# Side-chain changes in a helical minibinder against shikimate kinase

The starting design was a 69-residue minibinder that rested two helices against a mostly helical patch of shikimate kinase. All structures and binding effects described here were predicted by computation, and none was measured.

Target sequence: MNMTDDLGGNILLLSGHPGSGKSTIAEALANLPGVPKVHFHSDDLWGYIKHGRIDPWLPQSHQQNRMIMQIAADVAGRYAKEGYFVILDGVVRPDWLPAFTALARPLHYIVLRTTAAEAIERCLDRGGDSLSDPLVVADLHSQFADLGAFEHHVLPVSGKDTDQALQSAINALQSGRFRIDAS

Starting binder: MSFRYAVHLHSDLDDVAEILTRRIAKGKPGGPRTERYQEWLRRSLARIEEVRAEIIYAIENGLTDDDDQ

Modelled complex:
């Protein structure tokens, strides 16, 4: 039995702070048998800008980030149109959801959350790239600490290993509770 | 910066400072690469403490916004 067989043409926004495990879970979901699946690591889109990239947390970056979110939505939408289940792995805050709802595809929004300590330890263990900066990790963790109207889109994964977190994500998808368009 | 975000960030930065302090204390004497990593940890901790002080200052001086959500 393929637990994600109904998800062809669907888009999952798998979001969360650095150190939440979103890339690991996205890859594991994308390798499950069944319908064709895409793991889209959207953070790479900022890295393609070489000269002139604005750090995404700066106020001046808003127009750049808007452009990148539209590019991400365009890519996800094209794969979804061809019948793929698209798992977009990225830091997608609720403010960016309109770019994806505009695609008029079944859309799931799951925000992975751990404790700050788990996130920080995990990022320090990976080394010193920009996503390992403890200040950036704490800032982004704090931004996801209270999602307001979207708090019910949080999937807590504190203390779970990869297999447990993957099963939680599968259960979340099957439940329908993380659909945006269901409201 | 909202008040709730400032409180969450201050709490997260407390966790960062504690973790960095423990990693610095566990550091082994070593060659230049090990010492660069130790220096990076110390600079990171100093930066974290500066940001914590800025957040406390903002909270104490009413420079945060009300929570509207």
């Amino acid at each position: 039995m393929n637990m994600t067989d109904d998800l062809g043409g669907n888009i999952l926004l798998l979001s969360g702070h650095p150190g939440s495990g979103k890339s690991t879970i996205a890859e594991a979901l994308a390798n499950l048998p069944g319908v064709p699946k895409v793991h889209f690591h959207s953070d790479d889109l900022w890295g393609y800008i070489k000269h002139g990239r604005i750090d995404p947390w700066l106020p001046q970056s808003h127009q750049q980030n808007r452009m990148i979110m539209q590019i991400a939505a365009d890519v996800a939408g094209r794969y979804a149109k061809e019948g793929y289940f698209v798992i977009l792995d990225g830091v997608v805050r609720p403010d960016w959801l309109p770019a994806f709802t505009a695609l008029a595809r079944p859309l799931h929004y799951i925000v992975l959350r751990t404790t700050a300590a788990e996130a920080i330890e995990r990022c320090l263990d990976r080394g010193g790239d920009s996503l390992s900066d403890p200040l950036v990790v704490a800032d982004l963790h704090s931004q996801f600490a209270d999602l307001g109207a979207f708090e019910h889109h949080v999937l807590p994964v504190s203390g779970k290993d990869t297999d447990q977190a993957l099963q939680s994500a599968i259960n979340a998808l099957q439940s329908g509770r993380f659909r945006i368009d269901a409201s | 910066m909202s008040f709730r975000y400032a409180v969450h960030l201050h709490s997260d930065l407390d966790d960062v400072a504690e973790i960095l302090t423990r990693r610095i204390a566990k550091g082994k004497p070593g060659g230049p690469r090990t010492e660069r990593y130790q220096e990076w940890l110390r600079r990171s901790l100093a930066r974290i403490e500066e940001v914590r002080a800025e957040i406390i200052y903002a909270i104490e001086n009413g420079l945060t916004d009300d929570d509207d959500q």

Residues numbered above 100 below are the target's, and the rest are the binder's. On helix 1, Y5, H8, L9 and D12 lay around the target's S142, while V16, I19 and L20 covered a nonpolar patch formed by I120, L124 and P134. Further along, R23 paired with E121 and D125. Helix 2 placed W40 against L124 and P134, and R47, I48 and V51 against L135. Each round started from the best design so far, called the baseline.

## Along helix 1

Round 1 tried Y5Q, and the design ranked higher. The tyrosine had hydrogen-bonded to D139 and rested on S142 and Q143, whereas the glutamine held no steady contact. Elsewhere, L20 and S44 reached P134, while L9 and D12 lost hydrogen bonds to S142. These mixed shifts did not clearly explain the gain. Y5Q was carried forward.

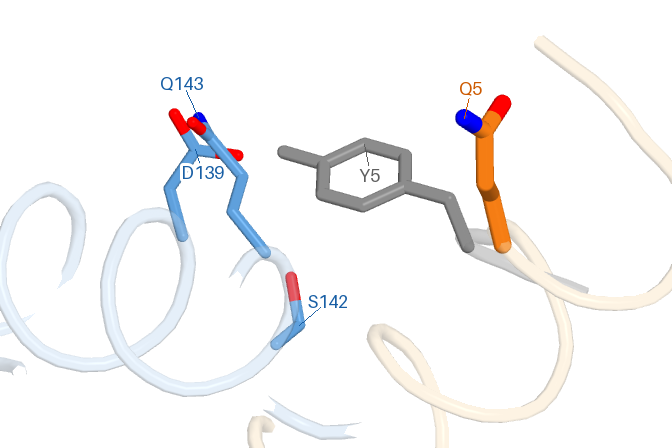
Y5Q beside target D139, S142 and Q143, with the old side chain gray, the new one orange and target residues blue. Only one of the repeated predictions is pictured each time, with dashes for its possible hydrogen bonds; the description keeps to bonds found in a majority of the models.

Round 2 combined S2P/D15V/V16F, and predicted binding improved. V16 had touched only I120, but phenylalanine also reached A116, P134, V137 and A138. V15 settled onto A116 and A117, which the aspartate had only grazed, and position 2 stayed off the target. Better coverage of nonpolar surface probably helped, though no single change could be credited. All three entered the baseline.

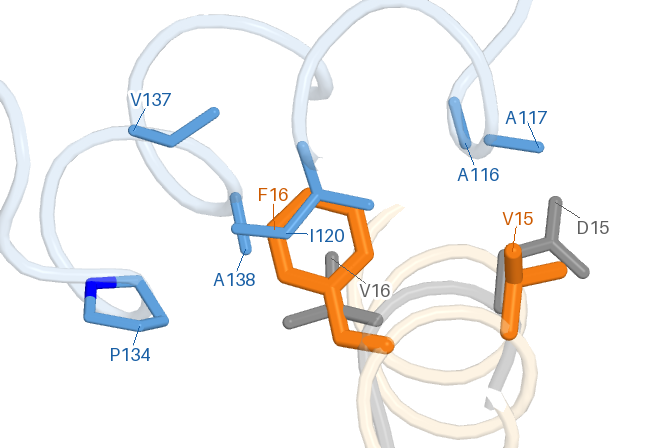
V16F and D15V with target A116, A117, I120, P134, V137 and A138.

With I19V in round 3, the ranking was essentially unchanged. Valine, one carbon smaller, kept I120 and E121 but gave up A117, suggesting that this contact was dispensable. R22 gained a salt bridge to E121 as R4 lost its own to D146. The baseline kept I19.

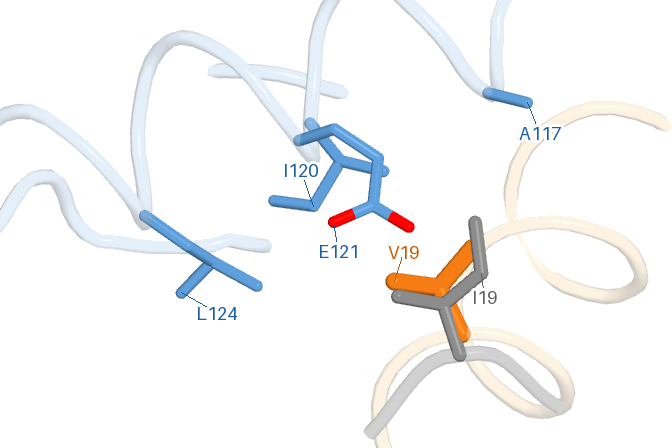
I19V with target A117, I120, E121 and L124.

Round 4 made F16Y, and the design ranked far lower. Tyrosine held on to I120, P134 and V137 but left A116 and A138 and touched L124. In this baseline, the added hydroxyl may have been hard to accommodate on a nonpolar surface without shifting the ring. F16 stayed.

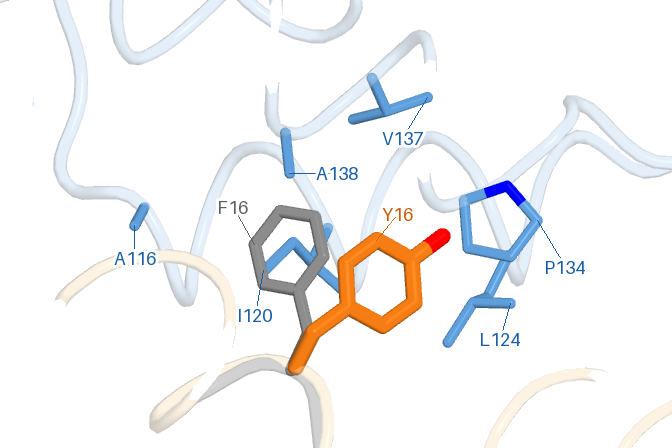
F16Y among target A116, I120, L124, P134, V137 and A138.

D12H, in round 5, left the design less likely to bind, by the model. Histidine kept the hydrogen bond to H141 and added packing against A138 and S142, but lost the aspartate's bond to the S142 backbone. Q5 also came off S142, and V15 off A116, so the bulkier ring may have displaced its neighbours. The change was dropped.

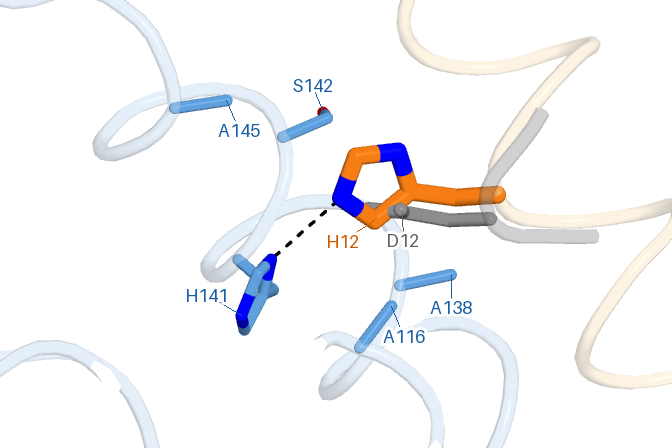
D12H near target A116, A138, H141 and S142.

## The nonpolar patch under both helices

Round 6 introduced F16Y/R47V/I48V, and predicted binding fell sharply. Y16 lost A116, V137 and A138. V47 still touched L135 but could not replace the arginine's salt bridge to D133, and V48 lost L135. W40 and S44 also left P134. Since F16Y alone had already been costly, the share due to helix 2 was unclear.

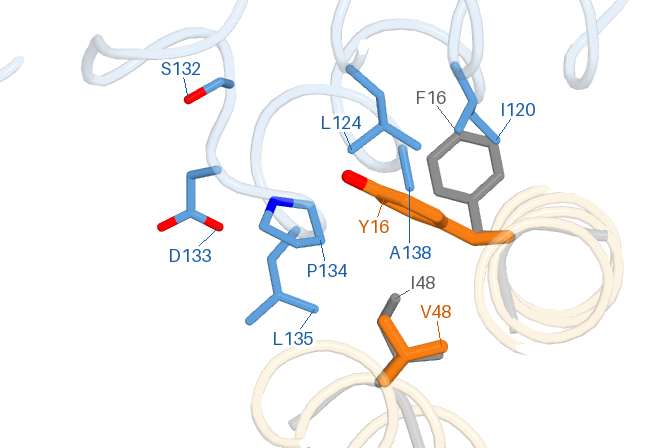
F16Y and I48V with target I120, L124, P134, L135 and A138.

In round 7, L9N/L13I/W40F ranked far below the baseline. L9 had lain against A138 and S142, L13 against A138, and W40 against L124 and P134. The model could not place the variant reliably, leaving no new contacts to compare. A polar amide at 9, a branch near the backbone at 13 or a smaller ring at 40 could each have disturbed the packing.

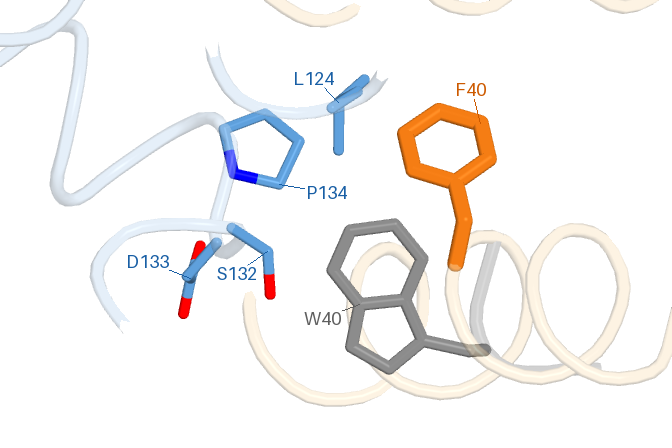
W40F beside target L124, S132, D133 and P134.

Round 8 tested V15I/I19N/L20K, which greatly reduced predicted binding. V15 had covered A116 and A117, I19 had covered A117, I120 and E121, and L20 had brushed L124 and P134. Again no trustworthy bound arrangement emerged. Burying an amide and a charge on this largely nonpolar surface would cost them their contact with water, a plausible cause. Nothing from rounds 6 to 8 was kept.

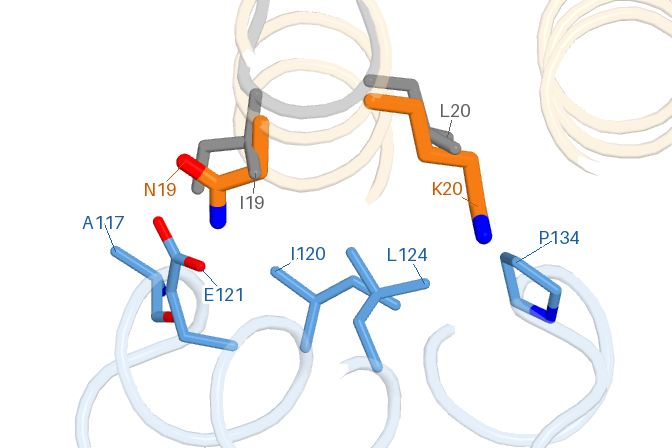
I19N and L20K, overlaid on the baseline's pose, with target A117, I120, E121, L124 and P134.

Round 9 brought L9Y/L20Y/Y37R, and the model rated the design more likely to bind. Y9 kept A138 and exchanged S142 for D139. Y20 lay against I120, L124 and P134, where leucine had made only glancing contact. R37 hydrogen-bonded to the backbone of L124, a residue the old tyrosine had scarcely reached.

Q5 also gained hydrogen bonds to D139 and R22 paired with E121, although D12 lost its bond to the S142 backbone and I48 left L135. Broader packing and new polar contacts may both have contributed. The three changes became part of the baseline together.

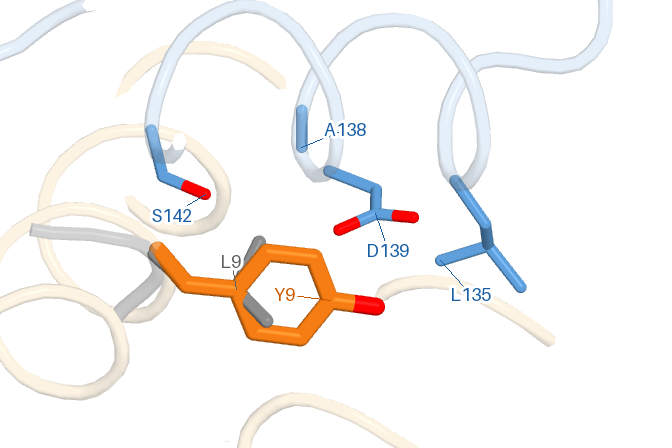
L9Y with target L135, A138, D139 and S142.

## Around target A138 and D139

Round 10 tried Q5H/Y9L/F16V, and the design ranked lower. H5 preserved most of glutamine's contacts but not the bond to the D139 backbone. L9 traded D139 for S142, and V16 touched only I120. Reduced coverage was a possible cause, and the baseline stood.

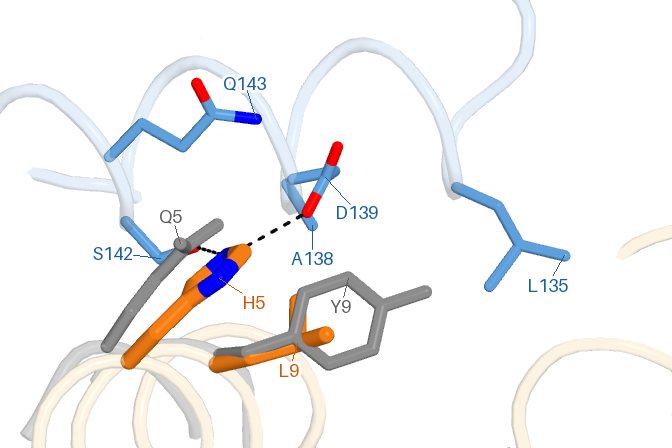
Q5H and Y9L near target A138, D139, S142 and Q143.

Round 11 applied F16Y to the current baseline, and predicted binding was about the same. Unlike in round 4, tyrosine retained all of phenylalanine's partners, including A116 and A138. The changes from round 9 may have held the helix so that the hydroxyl could fit, a reminder that a substitution's effect depends on its surroundings. F16 was retained.

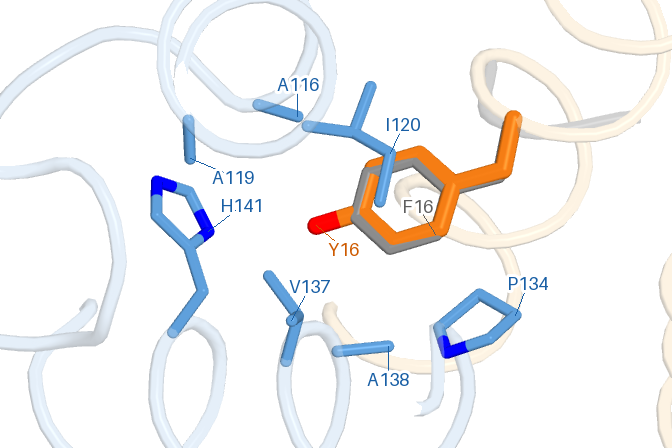
F16Y surrounded by target A116, I120, P134, V137, A138 and H141.

M1H/V15A/F16L, in round 12, made the design much less likely to bind, by the model. A15 lost A116 and only skimmed A117, while L16 fell short of V137 and A138. Q5 also lost its hydrogen bonds to D139. Position 1 had hardly engaged the target, so shrinking two adjacent nonpolar side chains seemed the likelier cause.

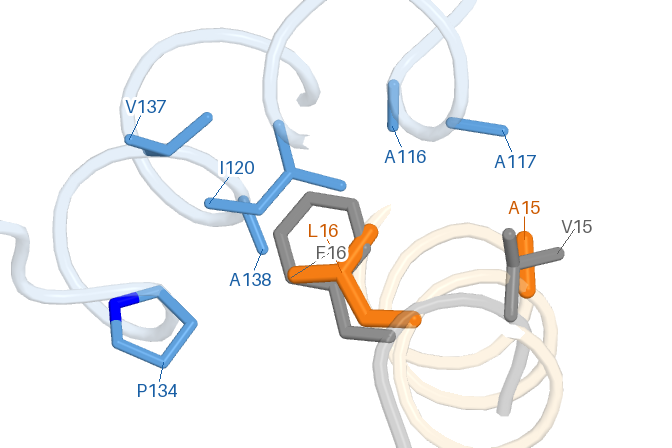
F16L and V15A with target A116, A117, I120, V137 and A138.

Round 13 used Y9L/F16M/R37W, and predicted binding was reduced. Methionine covered most of phenylalanine's site but missed A116. W37 lay against L124 and L131 in place of arginine's hydrogen bond to the L124 backbone. L9 left D139, and Q5 lost its bonds there too. The new packing apparently did not repay these losses, and neither this set nor the previous one was adopted.

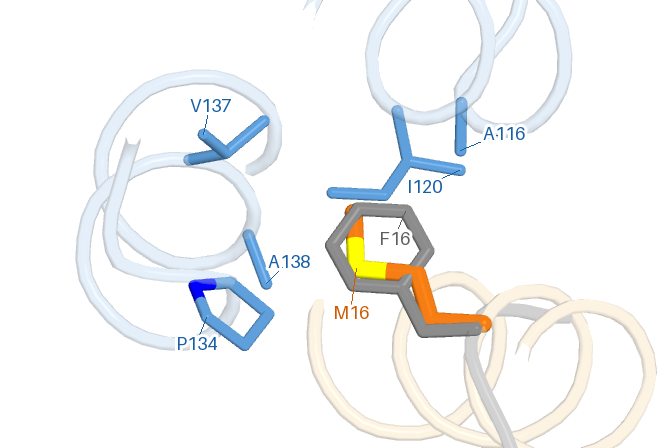
F16M against target A116, I120, P134, V137 and A138.

## The centre of the interface and its rims

In round 14, F16I/R37L/S44I ranked about level with the baseline. I16 touched only I120 and A138, L37 lost the hydrogen bond to the L124 backbone, and I44 rested on P134 as serine had. The binder's R33 took over bonding to that backbone, which may have compensated in part. A ring at 16 was evidently not essential in this combination, though the contacts did not fully explain why. The baseline stayed as it was.

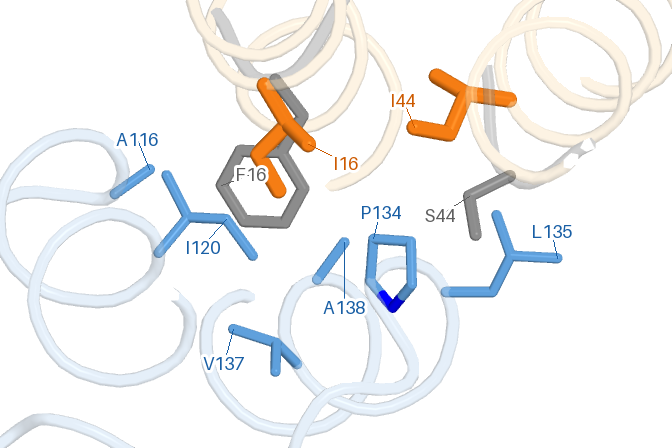
F16I and S44I with target I120, P134, L135 and A138.

Round 15 made Q5H/Y9F/F16A, and the ranking dropped. F9 kept tyrosine's contacts with A138 and D139, but H5 lost the bond to the D139 backbone and A16 reached only I120. Y20 also came away from I120, R37 from the L124 backbone and W40 from L131, suggesting a looser fit beyond the changed sites.

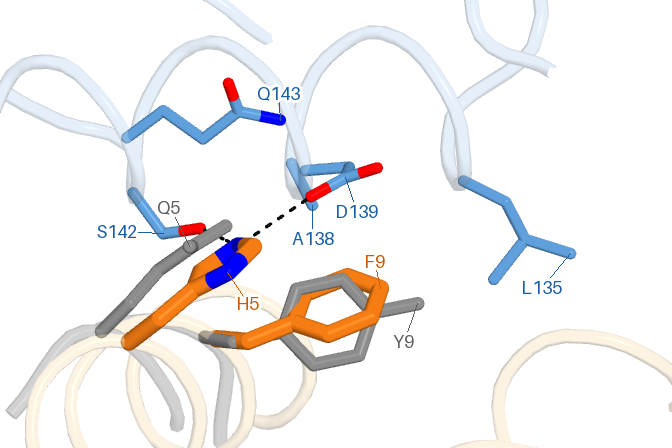
Q5H and Y9F beside target A138, D139, S142 and Q143.

With Q5S/Y9K/W40L in round 16, predicted binding declined. The short serine lost glutamine's hydrogen bonds to D139 and S142. Leucine made no lasting contact where tryptophan had spanned L124, L131 and S132. K9 kept tyrosine's partners and added a salt bridge to D139, apparently too little to offset the lost reach at both rims.

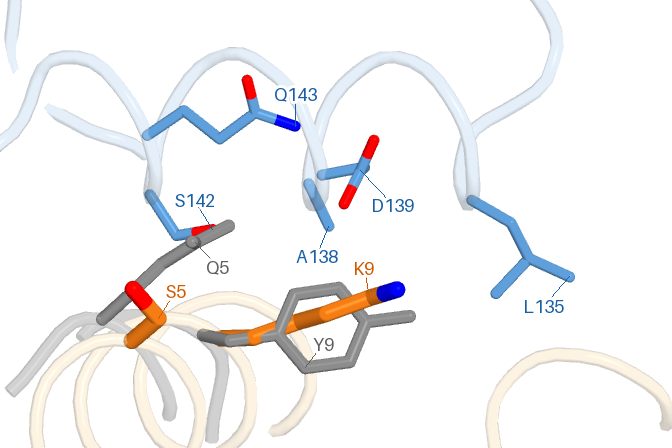
Y9K and Q5S with target A138, D139, S142 and Q143.

Round 17 combined Y9L/D12S/R47W, which ranked far lower. S12 lost the hydrogen bond to H141, and W47 kept L135 but had no charge to pair with D133. L9 held only A138, Q5 lost its bonds to D139, and V15 left A116. Removing polar anchors from both helices at once was a likely explanation.

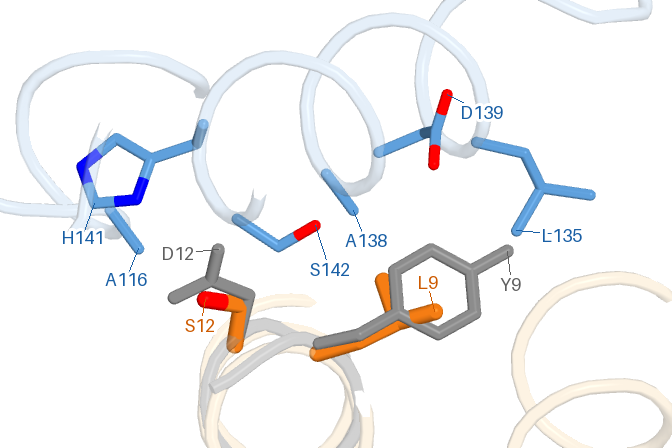
Y9L and D12S near target A116, A138, D139 and H141.

Round 18 tested Y9E/F16Y/S44E, and the model found the design much less likely to bind. Y9 had contacted A138 and D139, F16 the central patch, and S44 P134, but the variant's placement was too uncertain to read. Because F16Y alone had been tolerated on this baseline, suspicion fell on the glutamates, which may have been repelled by D139 and D133. Rounds 15 to 18 left the baseline intact.

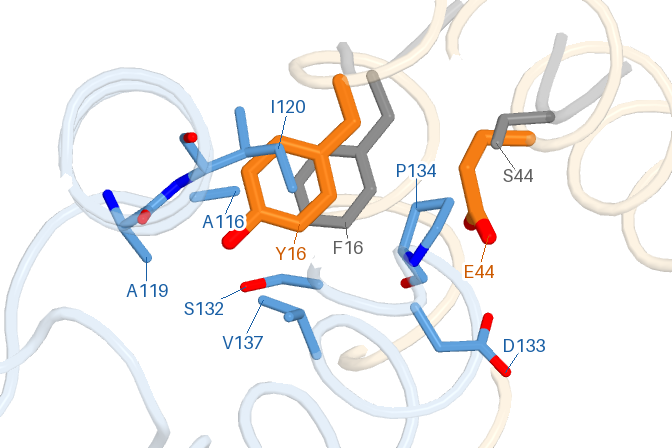
F16Y and S44E, overlaid on the baseline's pose, with target I120, D133, P134 and V137.

## The whole interface

The best design was the one from round 9, carrying S2P/Y5Q/L9Y/D15V/V16F/L20Y/Y37R. It ranked far higher than the start, and its interface was predicted with confidence.

Final binder: MPFRQAVHYHSDLDVFAEIYTRRIAKGKPGGPRTERRQEWLRRSLARIEEVRAEIIYAIENGLTDDDDQ

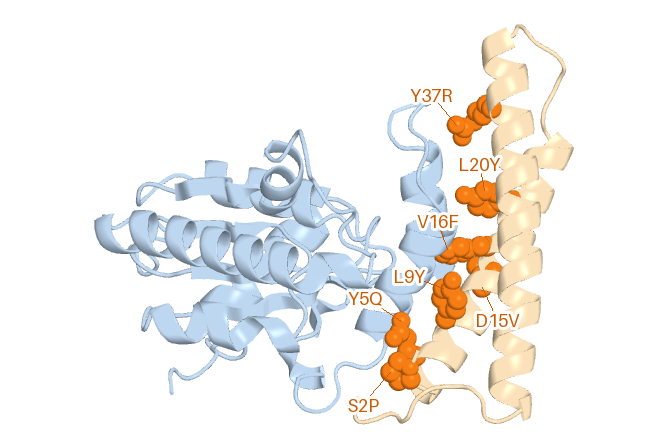
The final complex, with the target pale blue, the binder pale orange and side chains that differ from the start as orange spheres.

The predictions favored broad nonpolar coverage of the target's A116, A117, I120, L124, P134, V137 and A138. The binder supplied it with valine at 15, phenylalanine at 16, isoleucine or valine at 19 and tyrosine at 20, flanked by aromatic rings at 9 and 40. Position 16 depended on context: tyrosine matched phenylalanine only on the later baseline, and isoleucine held level when accompanied by helix 2 changes.

Around that centre, the model preferred designs with polar side chains that reached specific partners: Q5 to D139 and S142, D12 to H141, R22 and R23 to the acidic E121/D125 edge, R37 to the L124 backbone, and R47 to D133. Most of these were never varied alone, so their individual worth remained an inference.

The predictions argued against histidine at 12 and against combinations that shrank 15 and 16 together, shortened W40, or removed the D12 and R47 anchors. They also disfavored sets that put asparagine at 19 with lysine at 20, or glutamates at 9 and 44 facing this already acidic surface.